User: The target is a carrier domain-containing protein from Hyphomicrobiales, possibly just one domain of it: MTEEQMSQAQAATTDPRISKQSLREQLSRFLDEEPEDDDNLMDFGLTSIGAMKLVSEWKAAGIPVSFPELASNPTIDGIWDLLQAKAPEPRLDDQWH

The starting design is an 81-residue minibinder: SPFLDYLDGVSYDEAVEAVDEKAKELEKRELSKEKKEYLENLREAISFAKKNRDKNSKKIRTFRRNFKRIAKEILRVLLSN

A model of the two together, with the target as the first chain:
Amino acid sequence: MTEEQMSQAQAATTDPRISKQSLREQLSRFLDEEPEDDDNLMDFGLTSIGAMKLVSEWKAAGIPVSFPELASNPTIDGIWDLLQAKAPEPRLDDQWH
Amino acid sequence: SPFLDYLDGVSYDEAVEAVDEKAKELEKRELSKEKKEYLENLREAISFAKKNRDKNSKKIRTFRRNFKRIAKEILRVLLSN
Repeated sequence: MTEEQMSQAQAATTDPRISKQSLREQLSRFLDEEPEDDDNLMDFGLTSIGAMKLVSEWKAAGIPVSFPELASNPTIDGIWDLLQAKAPEPRLDDQWH
Repeated sequence: SPFLDYLDGVSYDEAVEAVDEKAKELEKRELSKEKKEYLENLREAISFAKKNRDKNSKKIRTFRRNFKRIAKEILRVLLSN
């Protein structure tokens, strides 16, 4: 496997709904340092501009998150819960039971 | 900016109304595509603030604590060249 194939596979795993790690990878582009899951992201480099770009990316991916919802609990835990609550229709083995 | 300084000295409720009035003024101007998106997000924040004015859940209190910082960061971009 080439380094380009590895890089493309990493990009394909950046869907923030797959795991908290996928969410952390997406967030990292907007942060100055790596937070704990309950840290306020606005203290770790997330600006309002960065937050708006994140919301835009989520909306383009079909996740109907609004900017105020993000601003209401701007932590990894809070965003994770928000994204799970806003996910599209469940796929087979991911959502039941 | 005199408007951004004004926001620092007023209550949350006063800030929401002042930012709403500023956003309405900005909606009448020609803005770049990027600035139109920022303005739309500011409008969403204003609408959320007004819809939840009488609520006091943890999420609403957190949003209130963030509002002036958010509004100032967005308006700093919208009011610049």

Where do they meet?

Expert: Binder helices 3 and 4 cover a largely hydrophobic target surface that includes Met42, Ile49, Met52, Phe67, Pro68 and Ala71, with Asp43, Ser48, Lys59 and Ser72 adding polar groups. All structures and binding effects here are computed, not measured. Each candidate is compared with the parent sequence, the best design so far.

User: Binder Ile70, in helix 4, rests on target Phe67. Does p.Ile70Val do anything to binding at all?

Expert: Not really, it's predicted to be neutral. Valine still reaches Phe67, so the missing carbon seems dispensable. The parent sequence stays.

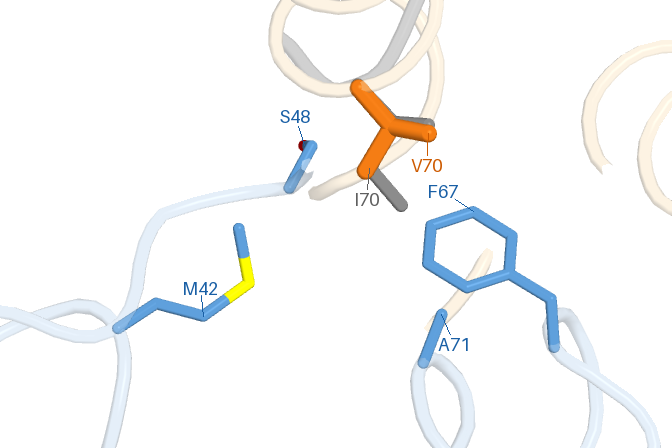
p.Ile70Val near target Met42, Ser48, Phe67 and Ala71, with the old side chain gray, the new one orange and target residues blue. Dashes in these pictures mark polar contacts in a single prediction; a bond that most other predictions lack is treated as absent in the text.

User: Binder Phe48, in helix 3, lies against target Pro68, while Glu73, in helix 4, hydrogen-bonds to target Ser48's side chain and backbone. Would p.Phe48Arg/p.Glu73Leu hurt the binder's grip?

Expert: Yes, predicted binding weakens sharply, and no reliable complex emerges. Leucine cannot make those hydrogen bonds and arginine puts charge beside a nonpolar ring, so either could be responsible.

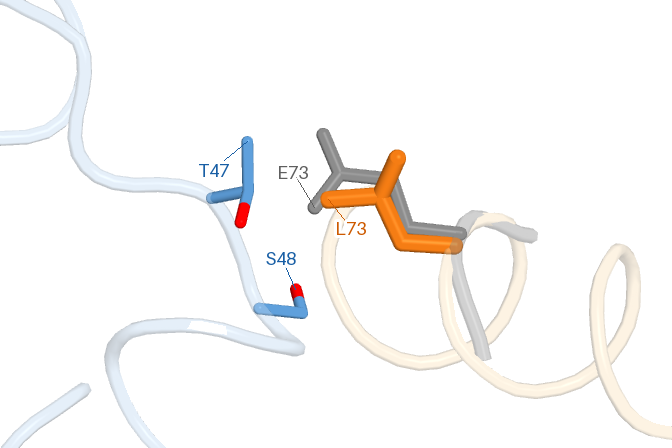
p.Glu73Leu, overlaid on the parent's pose, near target Thr47 and Ser48.

User: Binder Ile74, in helix 4, touches target Met52 and Phe67. Would p.Ile74Pro bind better or worse than the parent sequence?

Expert: Neither; the prediction is about the same. Proline keeps only Met52. Binder Glu73 loses its bond to target Ser48's side chain and Val77 leaves target Ile49. New hydrogen bonds may compensate, from binder Glu37 to target Ser56 and from binder Ile70's backbone to Ser48. The edit isn't kept.

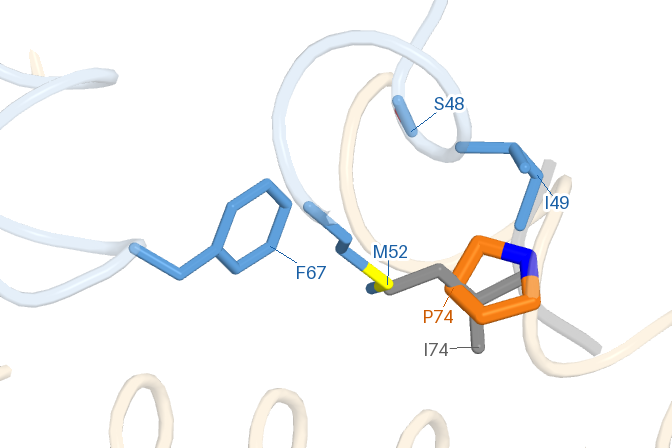
p.Ile74Pro near target Ser48, Ile49, Met52 and Phe67.

User: State how p.Ile74Gln, at that same hydrophobic contact, alters the interaction.

Expert: The modelled interaction is greatly diminished. Glutamine hydrogen-bonds to target Ser48 but abandons both Met52 and Phe67. Since proline is tolerated, the trouble is probably polarity in a nonpolar spot.

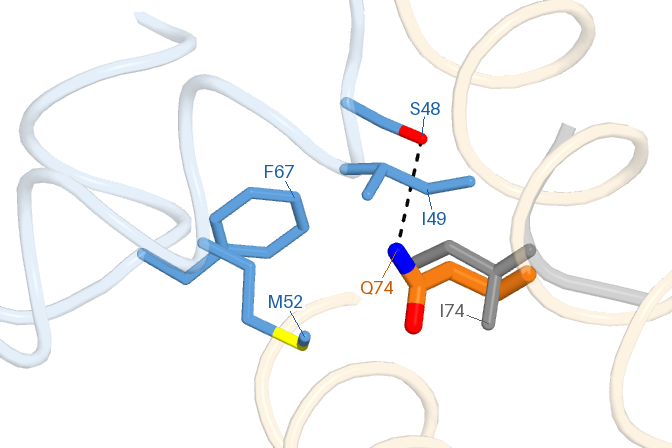
p.Ile74Gln near target Ser48, Ile49, Met52 and Phe67.

User: Binder Glu44, in helix 3, forms a salt bridge with target Lys59 and touches Pro68. Arg69, in helix 4, lies on target Met42 and hydrogen-bonds to its backbone. Does p.Glu44Phe/p.Arg69Ile change binding?

Expert: Yes, it's predicted to weaken it greatly. Phenylalanine keeps Pro68 and isoleucine keeps Met42, but both polar links vanish. That loss or the new shapes may be responsible; the pair doesn't separate them.

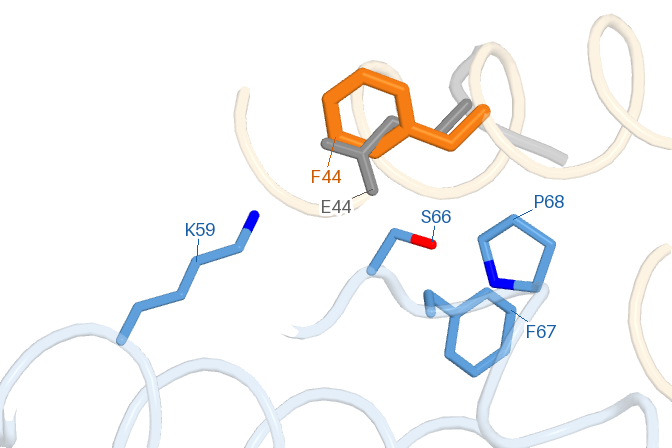
p.Glu44Phe near target Lys59, Ser66, Phe67 and Pro68.

User: The binder's own Lys59, in helix 4, touches target Ser72, and Glu73 holds target Ser48. Would p.Lys59Gln/p.Glu73Arg hurt the grip?

Expert: Yes, severely, in a prediction that finds no trustworthy arrangement. Arginine cannot replace a carboxylate as a hydrogen-bond acceptor, which makes it a suspect, though two residues change together.

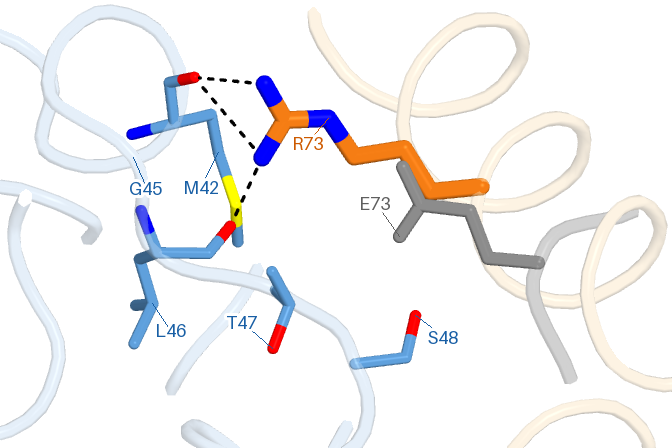
p.Glu73Arg near target Met42, Thr47 and Ser48.

User: Binder Tyr38, in helix 3, covers target Ile49 and Met52, and Glu44 meets target Lys59 and Pro68. Would p.Tyr38Phe/p.Glu44Pro bind better or worse?

Expert: Far worse, by prediction. Both keep their nonpolar partners, but the salt bridge goes, and binder Asn41, Ile74 and Val77 each lose hydrophobic contact. Proline may distort helix 3, although neither edit is isolated.

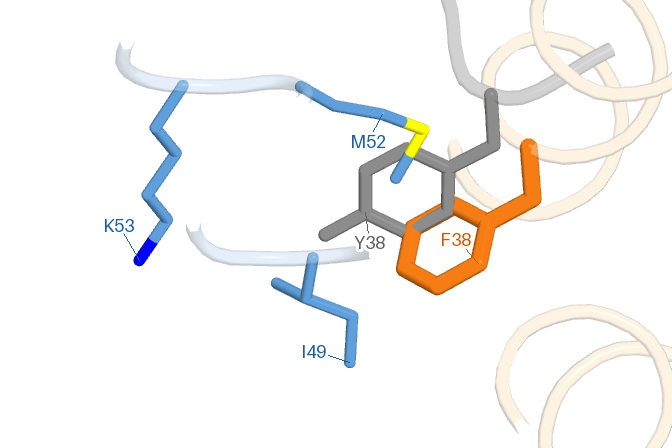
p.Tyr38Phe near target Ile49, Met52 and Lys53.

User: Binder Asn41, in helix 3, sits against target Met52 and Phe67. State how p.Asn41Trp alters the interaction.

Expert: The computed interaction is much diminished. Tryptophan touches only Met52, while binder Ile74 loses target Phe67 and Val77 loses target Ile49. The double ring probably wedges the surfaces apart.

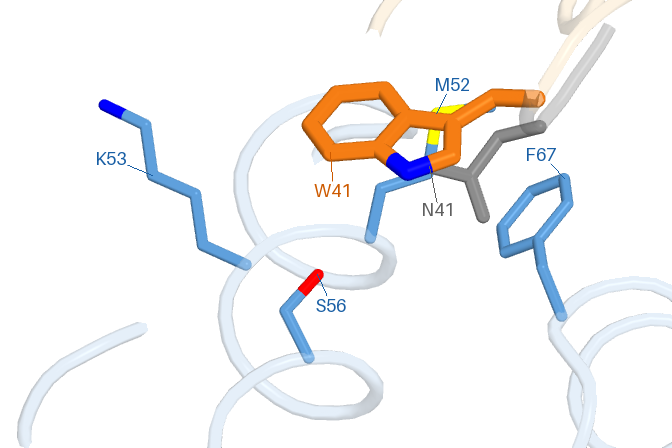
p.Asn41Trp near target Met52, Lys53, Ser56 and Phe67.

User: Does p.Arg69Trp, replacing the arginine on target Met42, do anything to binding?

Expert: Yes, it's expected to weaken it. Tryptophan stays on Met42 without the backbone hydrogen bond, and binder Val77 slips off target Ile49. Its bulk may fit poorly here.

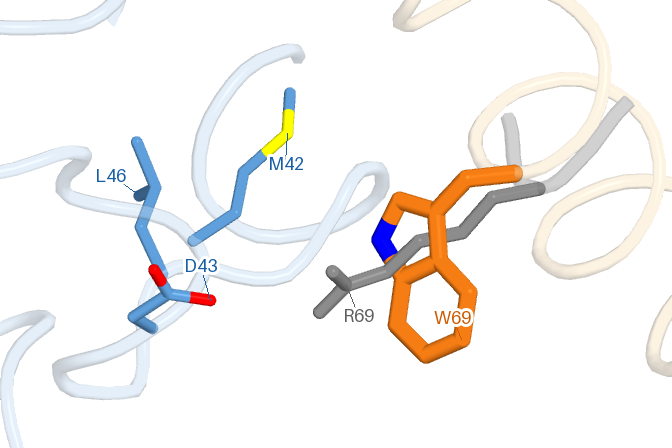
p.Arg69Trp near target Met42, Asp43 and Leu46.

User: Would p.Lys59Glu, reversing the binder's charge beside target Ser72, hurt the grip?

Expert: No, it's predicted to improve it, and this candidate becomes the parent sequence. Glutamate only grazes target Ser72 and Asn73, while binder Thr62 gains target Pro74. Helix 4 may settle slightly differently, but the contacts don't fully explain the gain.

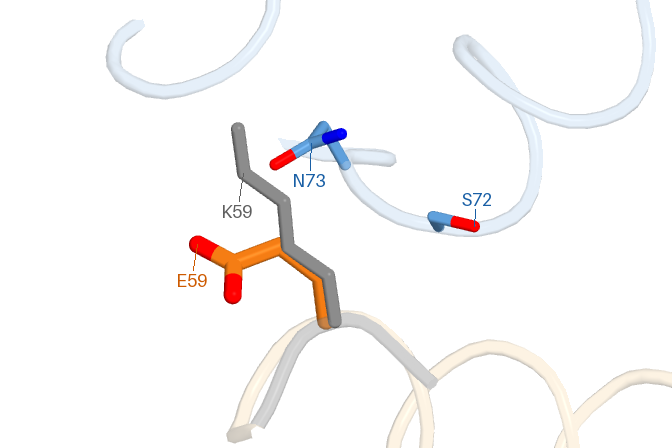
p.Lys59Glu near target Ser72 and Asn73.

User: Binder Glu73 still hydrogen-bonds to target Ser48. Would p.Glu73Ile bind better or worse?

Expert: Far worse in the prediction, with no dependable docking. This time the edit stands alone. Glutamate's ability to accept hydrogen bonds from Ser48 probably anchors the binder, which also fits the leucine and arginine candidates.

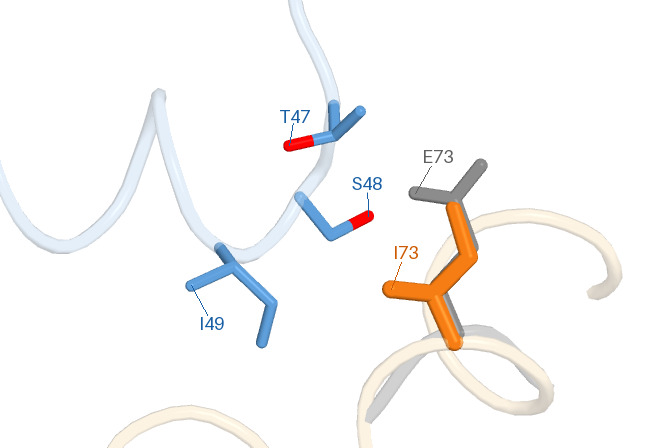
p.Glu73Ile, overlaid on the parent's pose, near target Thr47, Ser48 and Ile49.

User: Binder Phe63, in helix 4, nestles against target Pro68, Ala71 and Ser72, and Ile70 touches target Phe67. State how p.Phe63Tyr/p.Ile70Lys alters the interaction.

Expert: The predicted interaction is greatly diminished, and the binder's placement becomes uncertain. Both edits bring polar groups into hydrophobic packing, so either could be costly.

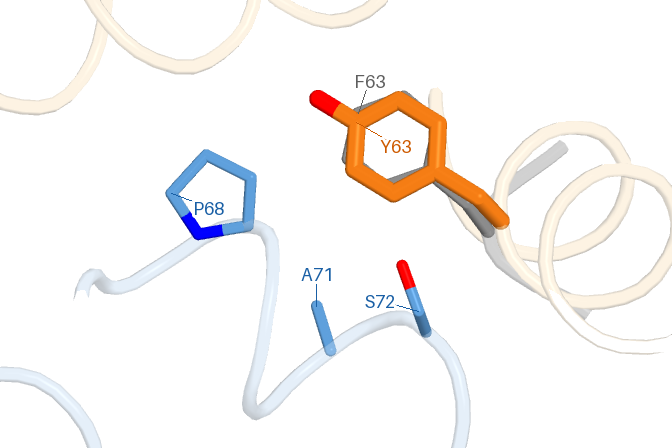
p.Phe63Tyr near target Pro68, Ala71 and Ser72.

User: Does p.Phe48Met, removing the binder's ring from target Pro68, affect binding?

Expert: Yes, it weakens modelled binding. Methionine keeps Pro68 and also reaches target Glu69, but a flat aromatic face likely suits proline better than a flexible chain does.

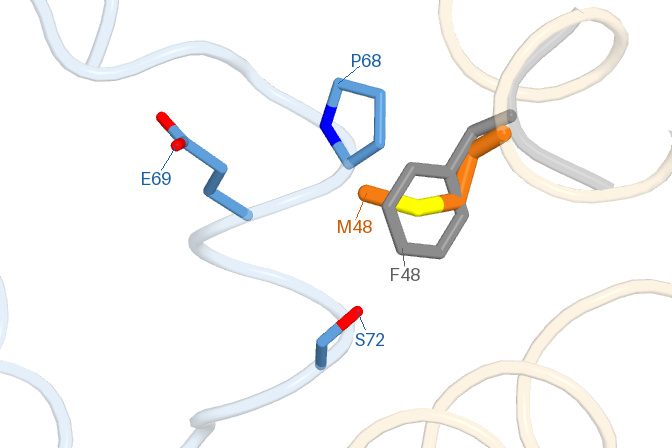
p.Phe48Met near target Pro68, Glu69 and Ser72.

User: Binder Asn66, in helix 4, now touches target Met42 and hydrogen-bonds to target Ala71's backbone. Arg69 holds Met42 and now also pairs with target Asp43. Would p.Asn66Ala/p.Arg69Phe hurt the grip?

Expert: No, predicted binding holds steady, and the parent sequence stays. Alanine just brushes Met42 and phenylalanine lies against it. The lost polar links appear dispensable, unless the ring's packing offsets them.

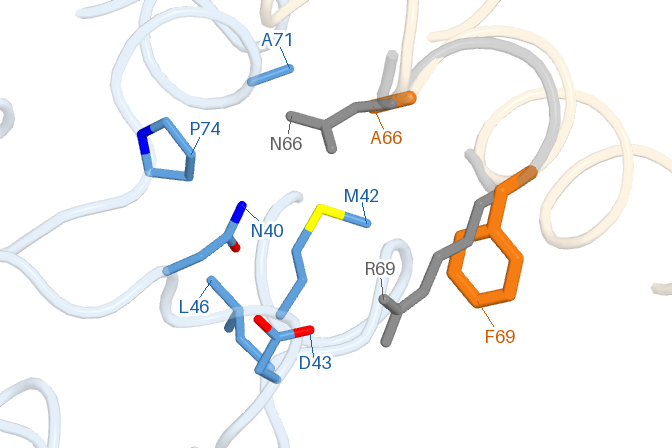
p.Asn66Ala/p.Arg69Phe near target Met42, Asp43, Ala71 and Pro74.

User: Would p.Asn41Tyr, where the binder's asparagine meets target Met52 and Phe67, bind better or worse?

Expert: Neither; it's computed to be about the same and isn't kept. Tyrosine retains both partners and hydrogen-bonds to target Ser56 and Met52's backbone, though binder Val77 loses target Ile49. A single ring apparently fits better than tryptophan's two.

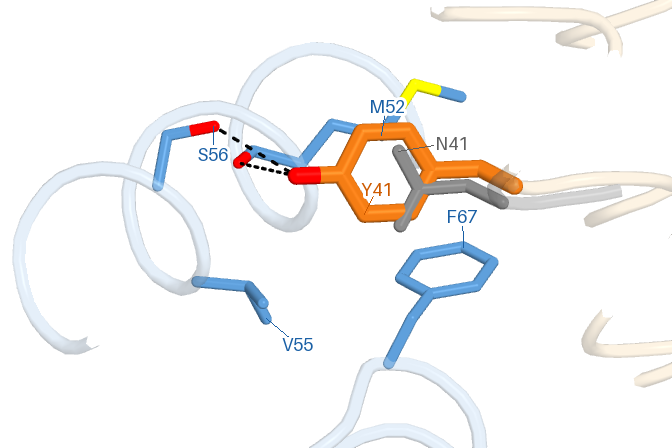
p.Asn41Tyr near target Met52, Val55, Ser56 and Phe67.

User: Binder Asn66 contacts target Met42 and Ala71, and Val77, in helix 4, touches target Ile49. State how p.Asn66Leu/p.Val77Ala alters the interaction.

Expert: The predicted interaction is enhanced, making this the parent sequence. Leucine gives up the hydrogen bond and spans target Met42 and Pro74, alanine keeps Ile49, and binder Ile70 gains Met42. Better hydrophobic packing is a plausible reason, but neither edit can be credited alone.

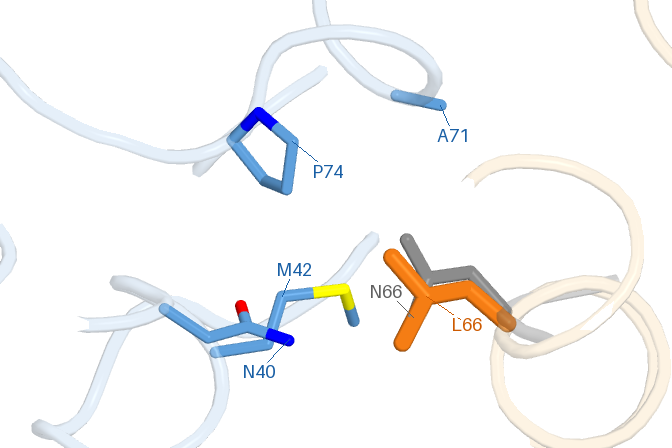
p.Asn66Leu near target Asn40, Met42, Ala71 and Pro74.

User: Binder Asn41 touches target Met52 and Phe67, and Ile70 now touches target Met42 and Phe67. Does p.Asn41Met/p.Ile70Asp do anything to binding?

Expert: Yes, it's predicted to weaken it greatly. Methionine adds target Val55, while aspartate hydrogen-bonds to target Ser48 and loses Met42. Binder Phe63 leaves target Ala71, and Arg69's salt bridge breaks. Burying a charge beside Phe67 is a likely cost, though methionine may contribute.

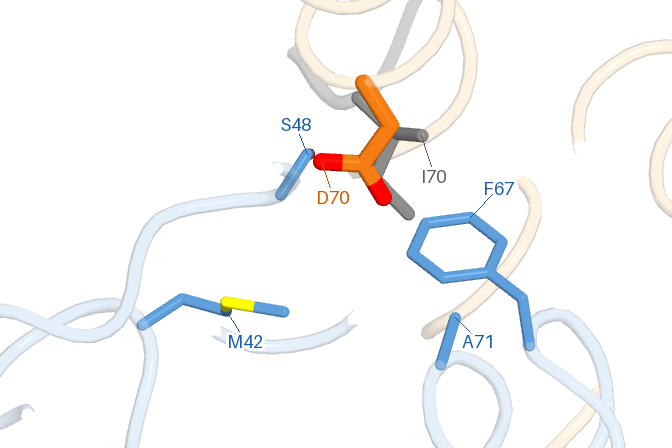
p.Ile70Asp near target Met42, Ser48, Phe67 and Ala71.

User: Binder Glu44 now touches only target Pro68, while Arg69 engages target Met42 and Asp43. Would p.Glu44Leu/p.Arg69Gln hurt the grip?

Expert: No, binding is expected to hold steady, so the parent sequence stays. Leucine keeps Pro68 and glutamine scarcely reaches Met42. Neither charge seems essential here, suggesting that side-chain shape matters in the earlier losses at these positions.

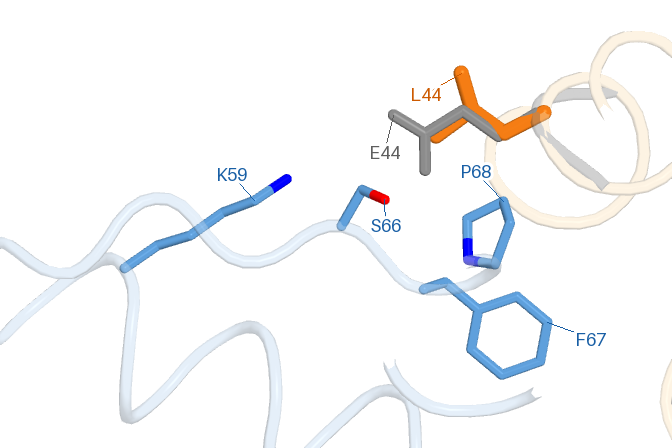
p.Glu44Leu near target Lys59, Ser66, Phe67 and Pro68.

User: Which design comes out best?

Expert: The one carrying p.Lys59Glu/p.Asn66Leu/p.Val77Ala, with a confidently modelled interface and far better predicted binding than the start: SPFLDYLDGVSYDEAVEAVDEKAKELEKRELSKEKKEYLENLREAISFAKKNRDKNSKEIRTFRRLFKRIAKEILRALLSN

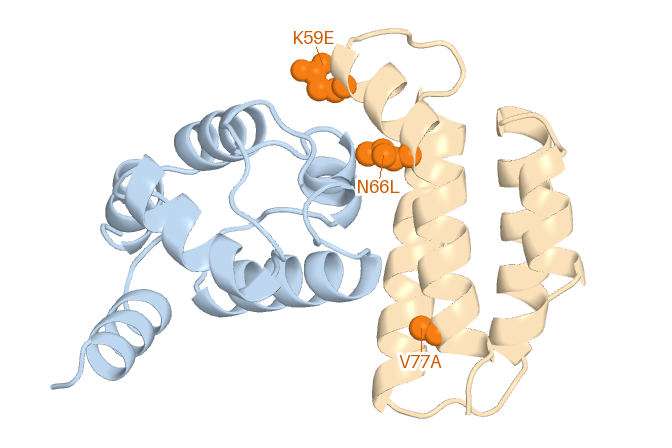
The final complex, with the target pale blue, the binder pale orange and side chains that differ from the start as orange spheres.

User: What does this target want from a binder?

Expert: The predictions favor glutamate at binder position 73, hydrogen-bonded to target Ser48, alongside a broad nonpolar face. That face includes binder Tyr38 over target Ile49 and Met52, Phe48 and Phe63 around target Pro68, isoleucine or valine at 70 against target Phe67, and a nonpolar residue at 74 against target Met52. They also favor glutamate over lysine at binder position 59, and leucine at 66 together with alanine at 77.

Binder position 41 accepts asparagine or tyrosine, and 44 and 69 tolerate some paired changes. The predictions argue against replacing Glu73, methionine at 48, tryptophan at 41 or 69, and glutamine at 74. On the weaker evidence of paired edits, they also discourage charge at 70 and proline at 44. An extra hydrogen bond is unlikely to repay disrupted packing around target Met52 and Phe67.